Q: The target is an interleukin from Hyloidea, possibly a single domain of it, with this sequence: MNLCIMWIFSIILMQSFQSNYSQSQSGKIIKKELDALRKLFEGSEYWKRNYQRDLRLYTARTDDYTDACTQPVFDCYYEEFQVILQEVSMTGEENIAMQMRNTLEHIKTYRPSESDMVGSCKKCEEYEEEPYDEFVNRFESITQKMHVNGPHKKR

The starting minibinder is: MARRRFSKEEIVERIKELLSRLTDVKKSEETKDDIAEWVANSPRMAERFLRFLERRAKEGLIDEETVRRAYEFLQEAGLVSFRLKR

All structures and effects here come from comparing computed models, and none is measured.

In which direction does I35V/F82E push predicted binding?

A: Upward. On the binder's second helix, I35 rests against target S89 and M90. The smaller valine keeps the hydrophobic contact with M90, while binder T31 picks up S89. Position 82, in a loop, has no lasting target contact with either side chain. Neither substitution can be credited alone, and both carry forward.

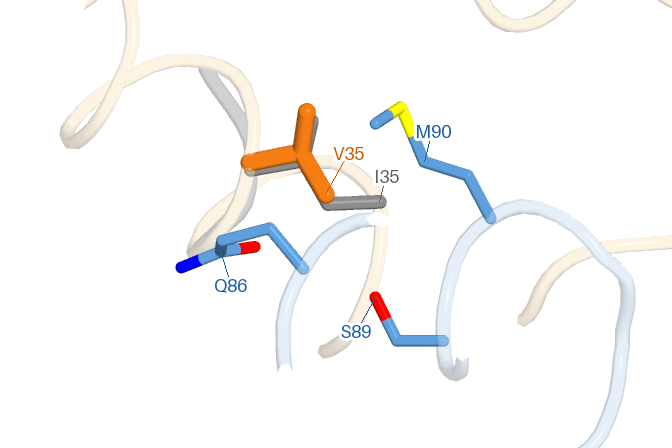
I35V near target Q86, S89 and M90, with the old side chain gray, the new one orange and target residues blue. Throughout, dashed lines are the polar contacts of just the one model drawn; only those that persist from model to model count as bonds in the text.

Q: How would V25K/R51K change the binder's engagement with the target?

A: Predicted engagement is about unchanged. In a binder loop, V25 touches target T91, whereas lysine lies against G92. On the third helix, lysine fails to keep R51's salt bridge to target E129. New loop contacts, including a hydrogen bond from binder K27 to the backbone of target M90, may compensate. Neither substitution is kept.

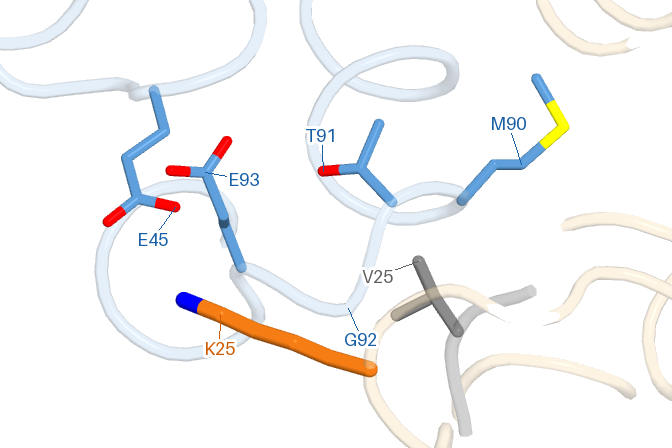
V25K beside target M90, T91 and G92.

Q: I need a binder at least as good as the best design so far. Does D34E/R56Q clear that bar?

A: Yes, it is predicted to match it, though a tie replaces nothing. Glutamate at binder position 34 keeps the negative charge and the salt bridge to target R101. Binder position 56 only grazes the target near Y51, as arginine or glutamine, so little seems to be at stake there.

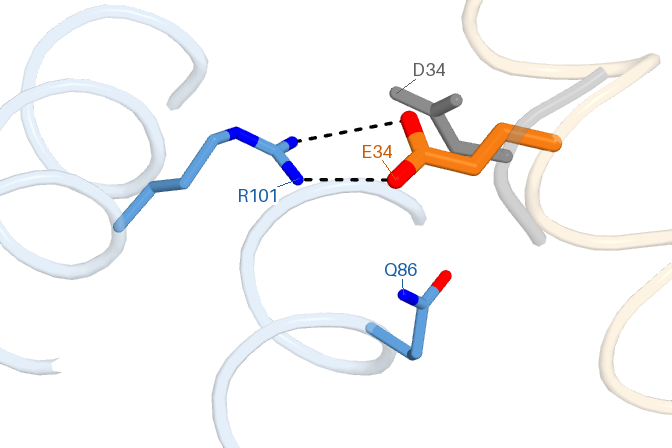
D34E with target Q86 and R101.

Q: Which way does R48S/E59S move predicted binding?

A: Nowhere; it stays roughly put. Binder R48, on the third helix, forms salt bridges with target E80 and E129, lies against Y58 and V83, and hydrogen-bonds to the backbone of target R56. Serine trades all that for a hydrogen bond to target E87. Meanwhile, E59S removes a negative charge near target D54, and that relief may offset the loss.

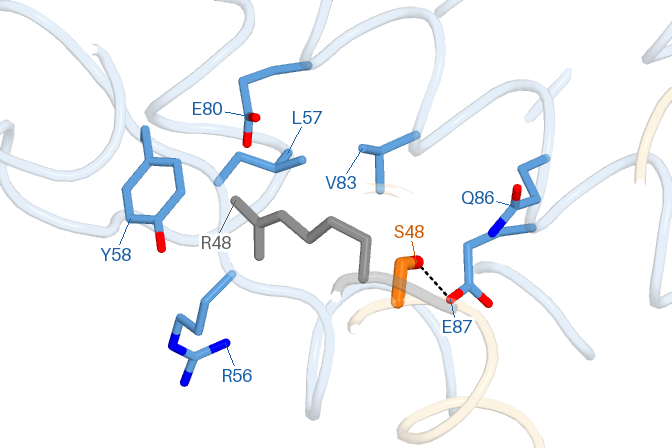
R48S among target R56, Y58, E80, V83 and E87.

Q: What would K27L/R48K do to engagement?

A: It is predicted to strengthen it. Binder loop position 27 still touches target M90, now with a fully hydrophobic side chain that plausibly suits methionine better. K48 loses target E129 but keeps the E80 salt bridge, the backbone hydrogen bond and the contacts with Y58 and V83. Binder L19 also meets M90, and binder E59 no longer sits near target D54. The credit is shared, and both substitutions join the best design so far.

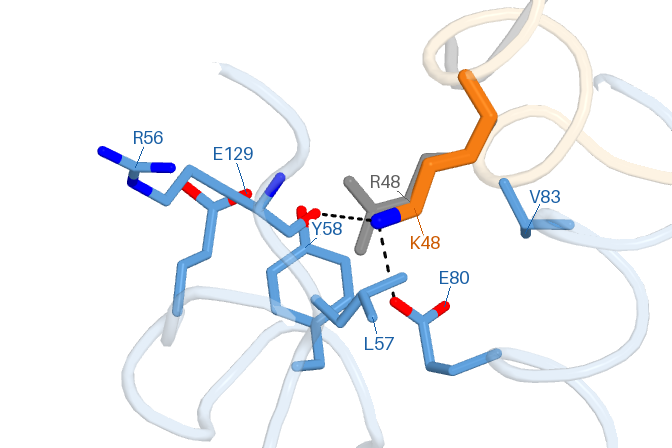
R48K with target R56, Y58, E80, V83 and E129.

Q: Does L22F/R44Y at least equal that design?

A: Yes, the predictions put them level. Binder R44, on the third helix, forms salt bridges with target E79 and E80 and hydrogen-bonds to the C76 backbone. Tyrosine gives these up but lies along Y58, E79 and C124 and hydrogen-bonds to E80, which may make up for the missing charge. Binder loop position 22 only brushes target M90 either way.

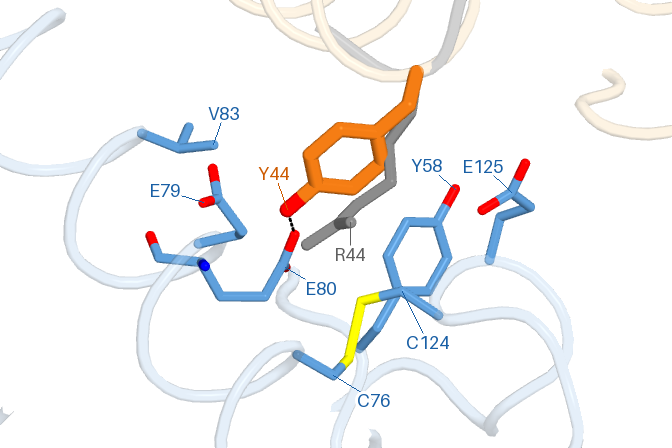
R44Y with target Y58, C76, E79, E80 and C124.

Q: In which direction does K8R/A57R push binding?

A: In neither, by prediction. Binder positions 8 and 57, on the first and third helices, make no persistent target contact before or after, so the arginines have no evident partner.

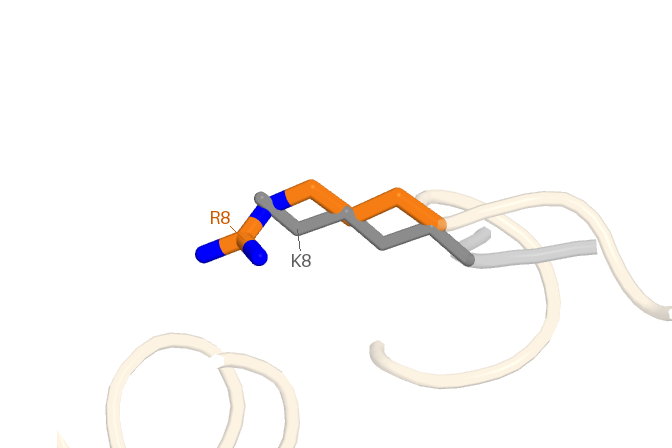
K8R, with no target residue near enough to be drawn.

Q: How would R44Y/M45Q change engagement?

A: It leaves modelled engagement much the same. Tyrosine again replaces salt bridges with packing and a hydrogen bond to target E80. Next door, binder M45 hardly reaches target E79, while the polar glutamine hydrogen-bonds to it. Against that, binder K48 loses its bond to the backbone of target R56.

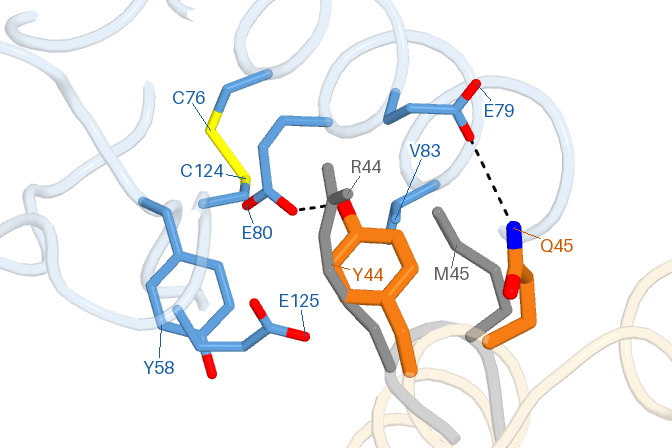
R44Y/M45Q near target Y58, E79, E80 and V83.

Q: Does R44Y/V80I hold up against the best design so far?

A: No, it is predicted to fall short. Y44 behaves much as before, and binder loop position 80 has no stable target contact as valine or isoleucine. Binder V25 loses target G92, and binder T31 no longer rests on target E94. Since R44Y is tolerated in other pairings, V80I or the combination may be responsible, but the contacts don't show how.

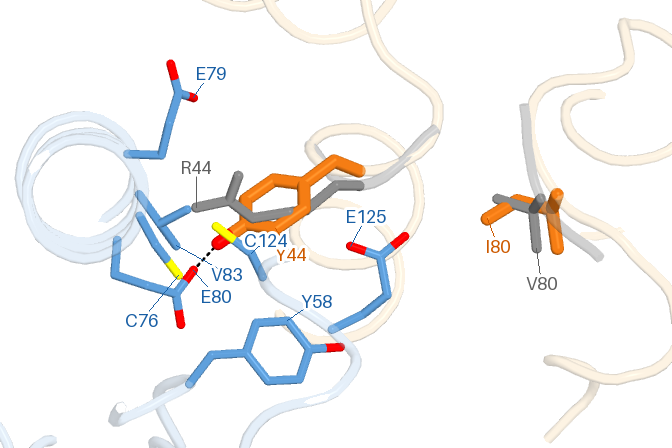
R44Y/V80I, with target Y58, E79, E80 and C124.

Q: Where does R56K/Q75R send predicted binding?

A: It stays about where it is. Binder position 56 keeps its positive charge and its glancing contact with target Y51 and T91. Position 75, on the binder's fourth helix, stays clear of the interface.

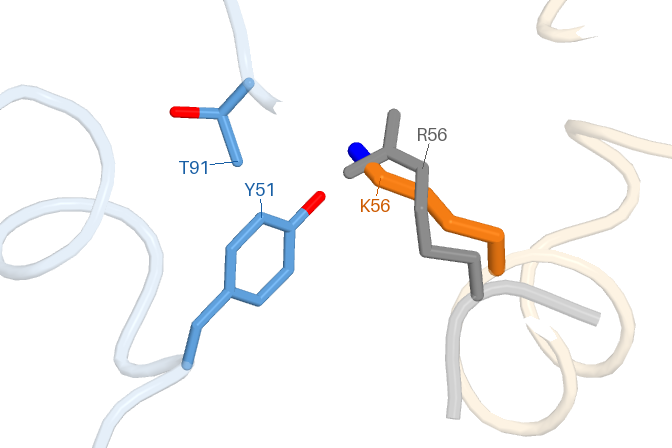
R56K near target Y51 and T91.

Q: How would K48Y/F52E affect engagement?

A: Predicted engagement is similar, although the binder shifts position. Y48 keeps target V83 and the backbone hydrogen bond, but loses the E80 salt bridge. On the same helix, F52 lies across target E87, M90 and T91; glutamate still touches M90 and hydrogen-bonds to target Y51, but brings its charge close to E87. Binder L19 and L27 leave M90, while V35 and W38 gain contacts, so the tie seems to reflect a different fit.

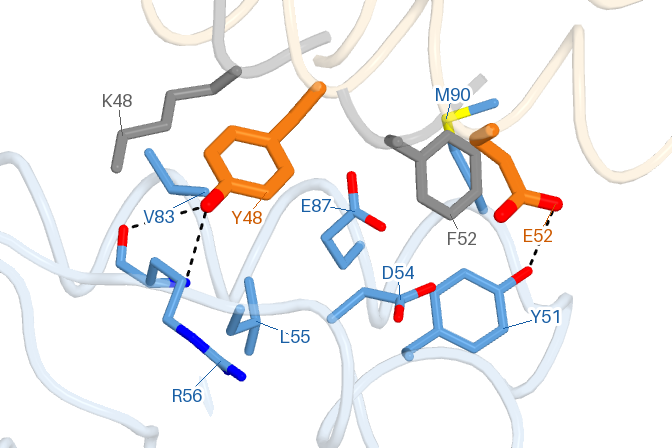
K48Y/F52E with target Y51, L55, V83, E87 and M90.

Q: Is R51G/R55W at least as good as the best design so far?

A: No, it is predicted to be weaker. These third-helix substitutions remove the salt bridges to target E129 and E87, respectively. Tryptophan settles against target R49, R53 and T91, the binder moves, and its R44 loses the bridge to target E79. The E129 bridge goes in R51K without an overall penalty, so losing E87, adding bulk or loosening the helix with glycine are likelier causes.

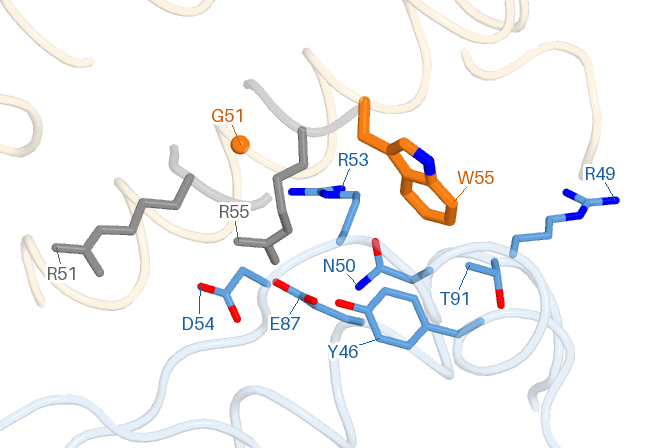
R51G/R55W near target R49, R53, E87 and T91.

Q: In which direction does L27I/E59R push predicted binding?

A: Sharply downward, and no reliable bound arrangement emerges. In the best design so far, binder L27 leans on target M90, and binder E59 forms a salt bridge with target R53. Isoleucine branches closer to the backbone and may distort the loop, while arginine would face a like charge. Either could contribute.

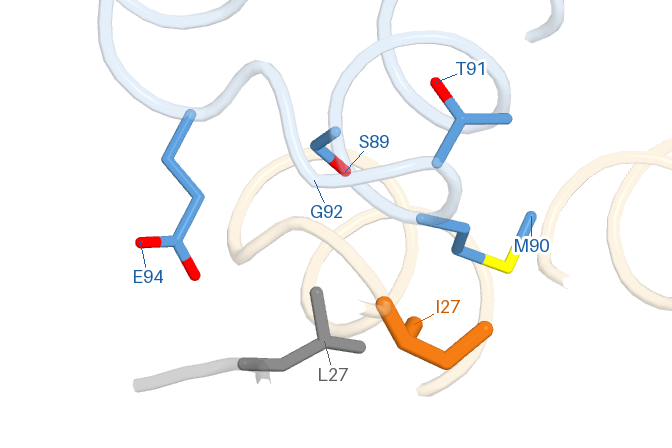
L27I near target S89, M90 and T91, with the variant laid onto the earlier design's pose.

Q: What would D34E/L61E do to engagement?

A: It greatly weakens predicted engagement. Binder D34 skims target Q86 and R101, and binder loop residue L61 skims target Y51; neither glutamate holds a contact. The binder shifts, and its S28 loses the hydrogen bonds to target E94. D34E is tolerated on an earlier design, so suspicion leans toward L61E, perhaps because the leucine supports the binder's own fold.

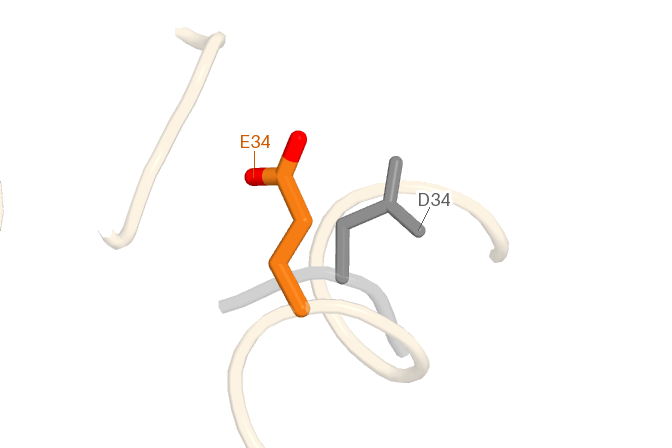
D34E, with the old binder laid onto the new pose and no target residue close enough to draw.

Q: Does L19M/V25I meet the bar of the best design so far?

A: No, it is predicted to fall far below, and the model cannot place the binder with confidence. L19, on the binder's first helix, normally touches target M90, and V25 touches target T91 and G92. Both substitutions stay hydrophobic, so shape may matter here. Position 25 accepts lysine in an earlier variant, which argues against size alone, but the cause is unresolved.

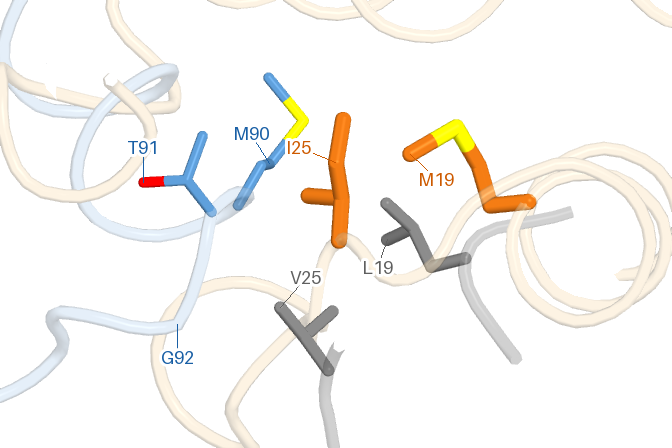
L19M/V25I by target M90, T91 and G92, with the variant laid onto the earlier design's pose.

Q: Which way does E30Y/R51N move binding?

A: Hardly at all, in the predictions. On the binder's second helix, position 30 exchanges a faint contact with target M98 for an equally faint one with R101. Asparagine drops R51's salt bridge to target E129, again suggesting that this bridge is dispensable.

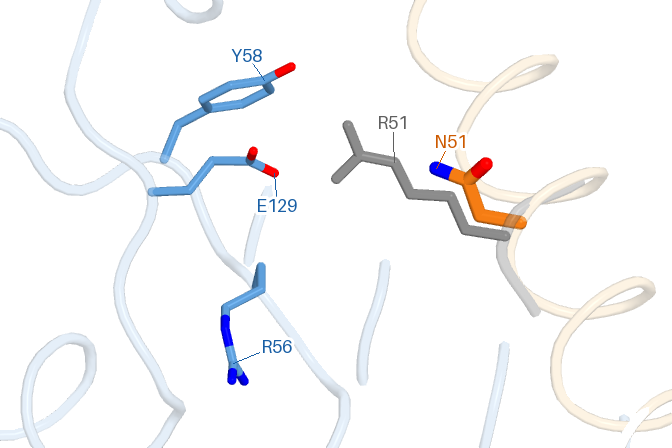
R51N with target R56, Y58 and E129.

Q: How would L19W/L61Y change engagement?

A: Predicted engagement is far weaker, with no dependable pose. Bulky aromatics replace the binder leucines that meet target M90 and brush target Y51. They may crowd the interface or the binder's core, though there are no trustworthy new contacts to confirm it.

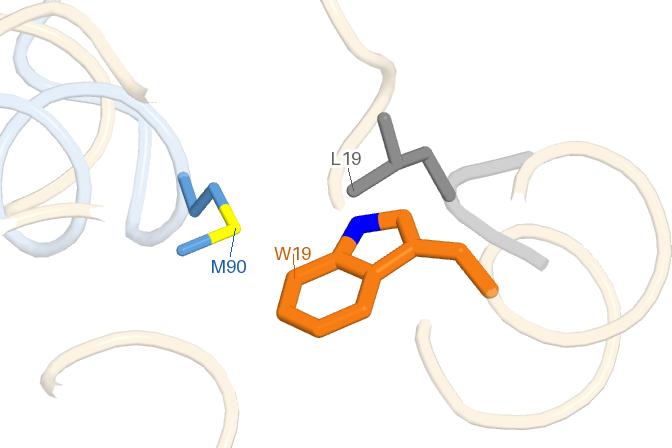
L19W beside target M90, with the variant laid onto the earlier design's pose.

Q: Does R44H/F52Y keep pace with the best design so far?

A: Yes, it is predicted to match it. Histidine lacks R44's salt bridges but touches target Y58 and E79 and hydrogen-bonds to E80. Y52 keeps an aromatic ring against target E87 and M90, though it loses T91. Neither is kept.

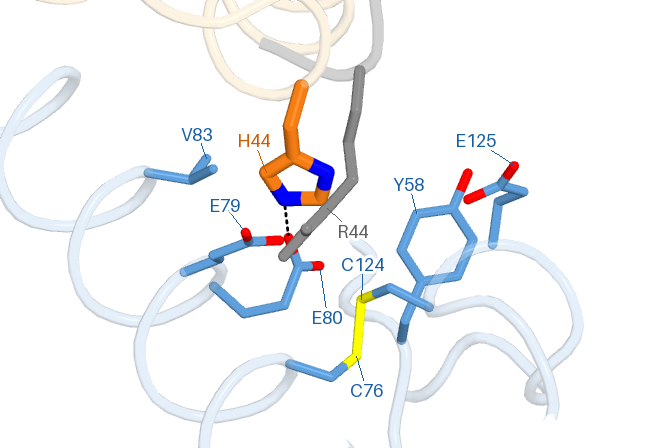
R44H with target Y58, C76, E79 and E80.

Q: Which design comes out best overall?

A: The one carrying K27L/I35V/R48K/F82E, which has a confidently modelled interface and is predicted to bind better than the start: MARRRFSKEEIVERIKELLSRLTDVKLSEETKDDVAEWVANSPRMAEKFLRFLERRAKEGLIDEETVRRAYEFLQEAGLVSERLKR

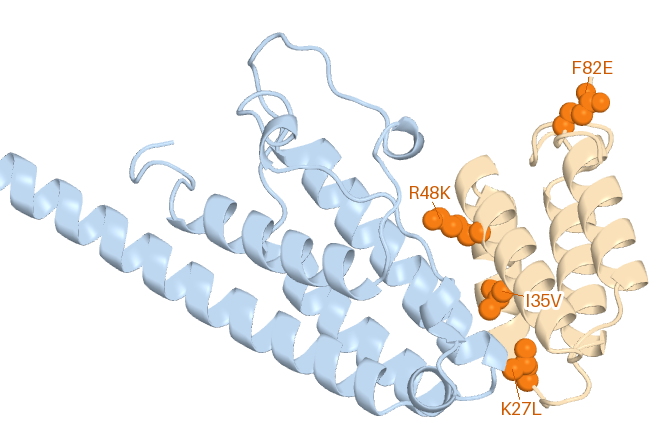
The final complex, with the target pale blue, the binder pale orange and side chains that differ from the start as orange spheres.

Q: What does this target want from a binder?

A: The predictions favor hydrophobic side chains around target M90, supplied by binder L19, L27, V35, F49 and F52, with W38 covering target V83 and Q86. Beside that patch, the small polar S28 and T31 of the binder hydrogen-bond to target E94.

The target's acidic E79, E80 and E87 are met by binder R44, K48 and R55. Charge is not always required: position 44 accepts tyrosine or histidine, which still hydrogen-bond to E80, position 48 accepts serine or tyrosine in the pairings tried, and R51's bridge appears optional.

The predictions also favor keeping binder L19, L27, R55 and L61, and avoiding arginine at position 59, opposite target R53. Those cautions rest on paired substitutions, so individual blame is uncertain, but even conservative changes facing target M90 accompany large predicted losses.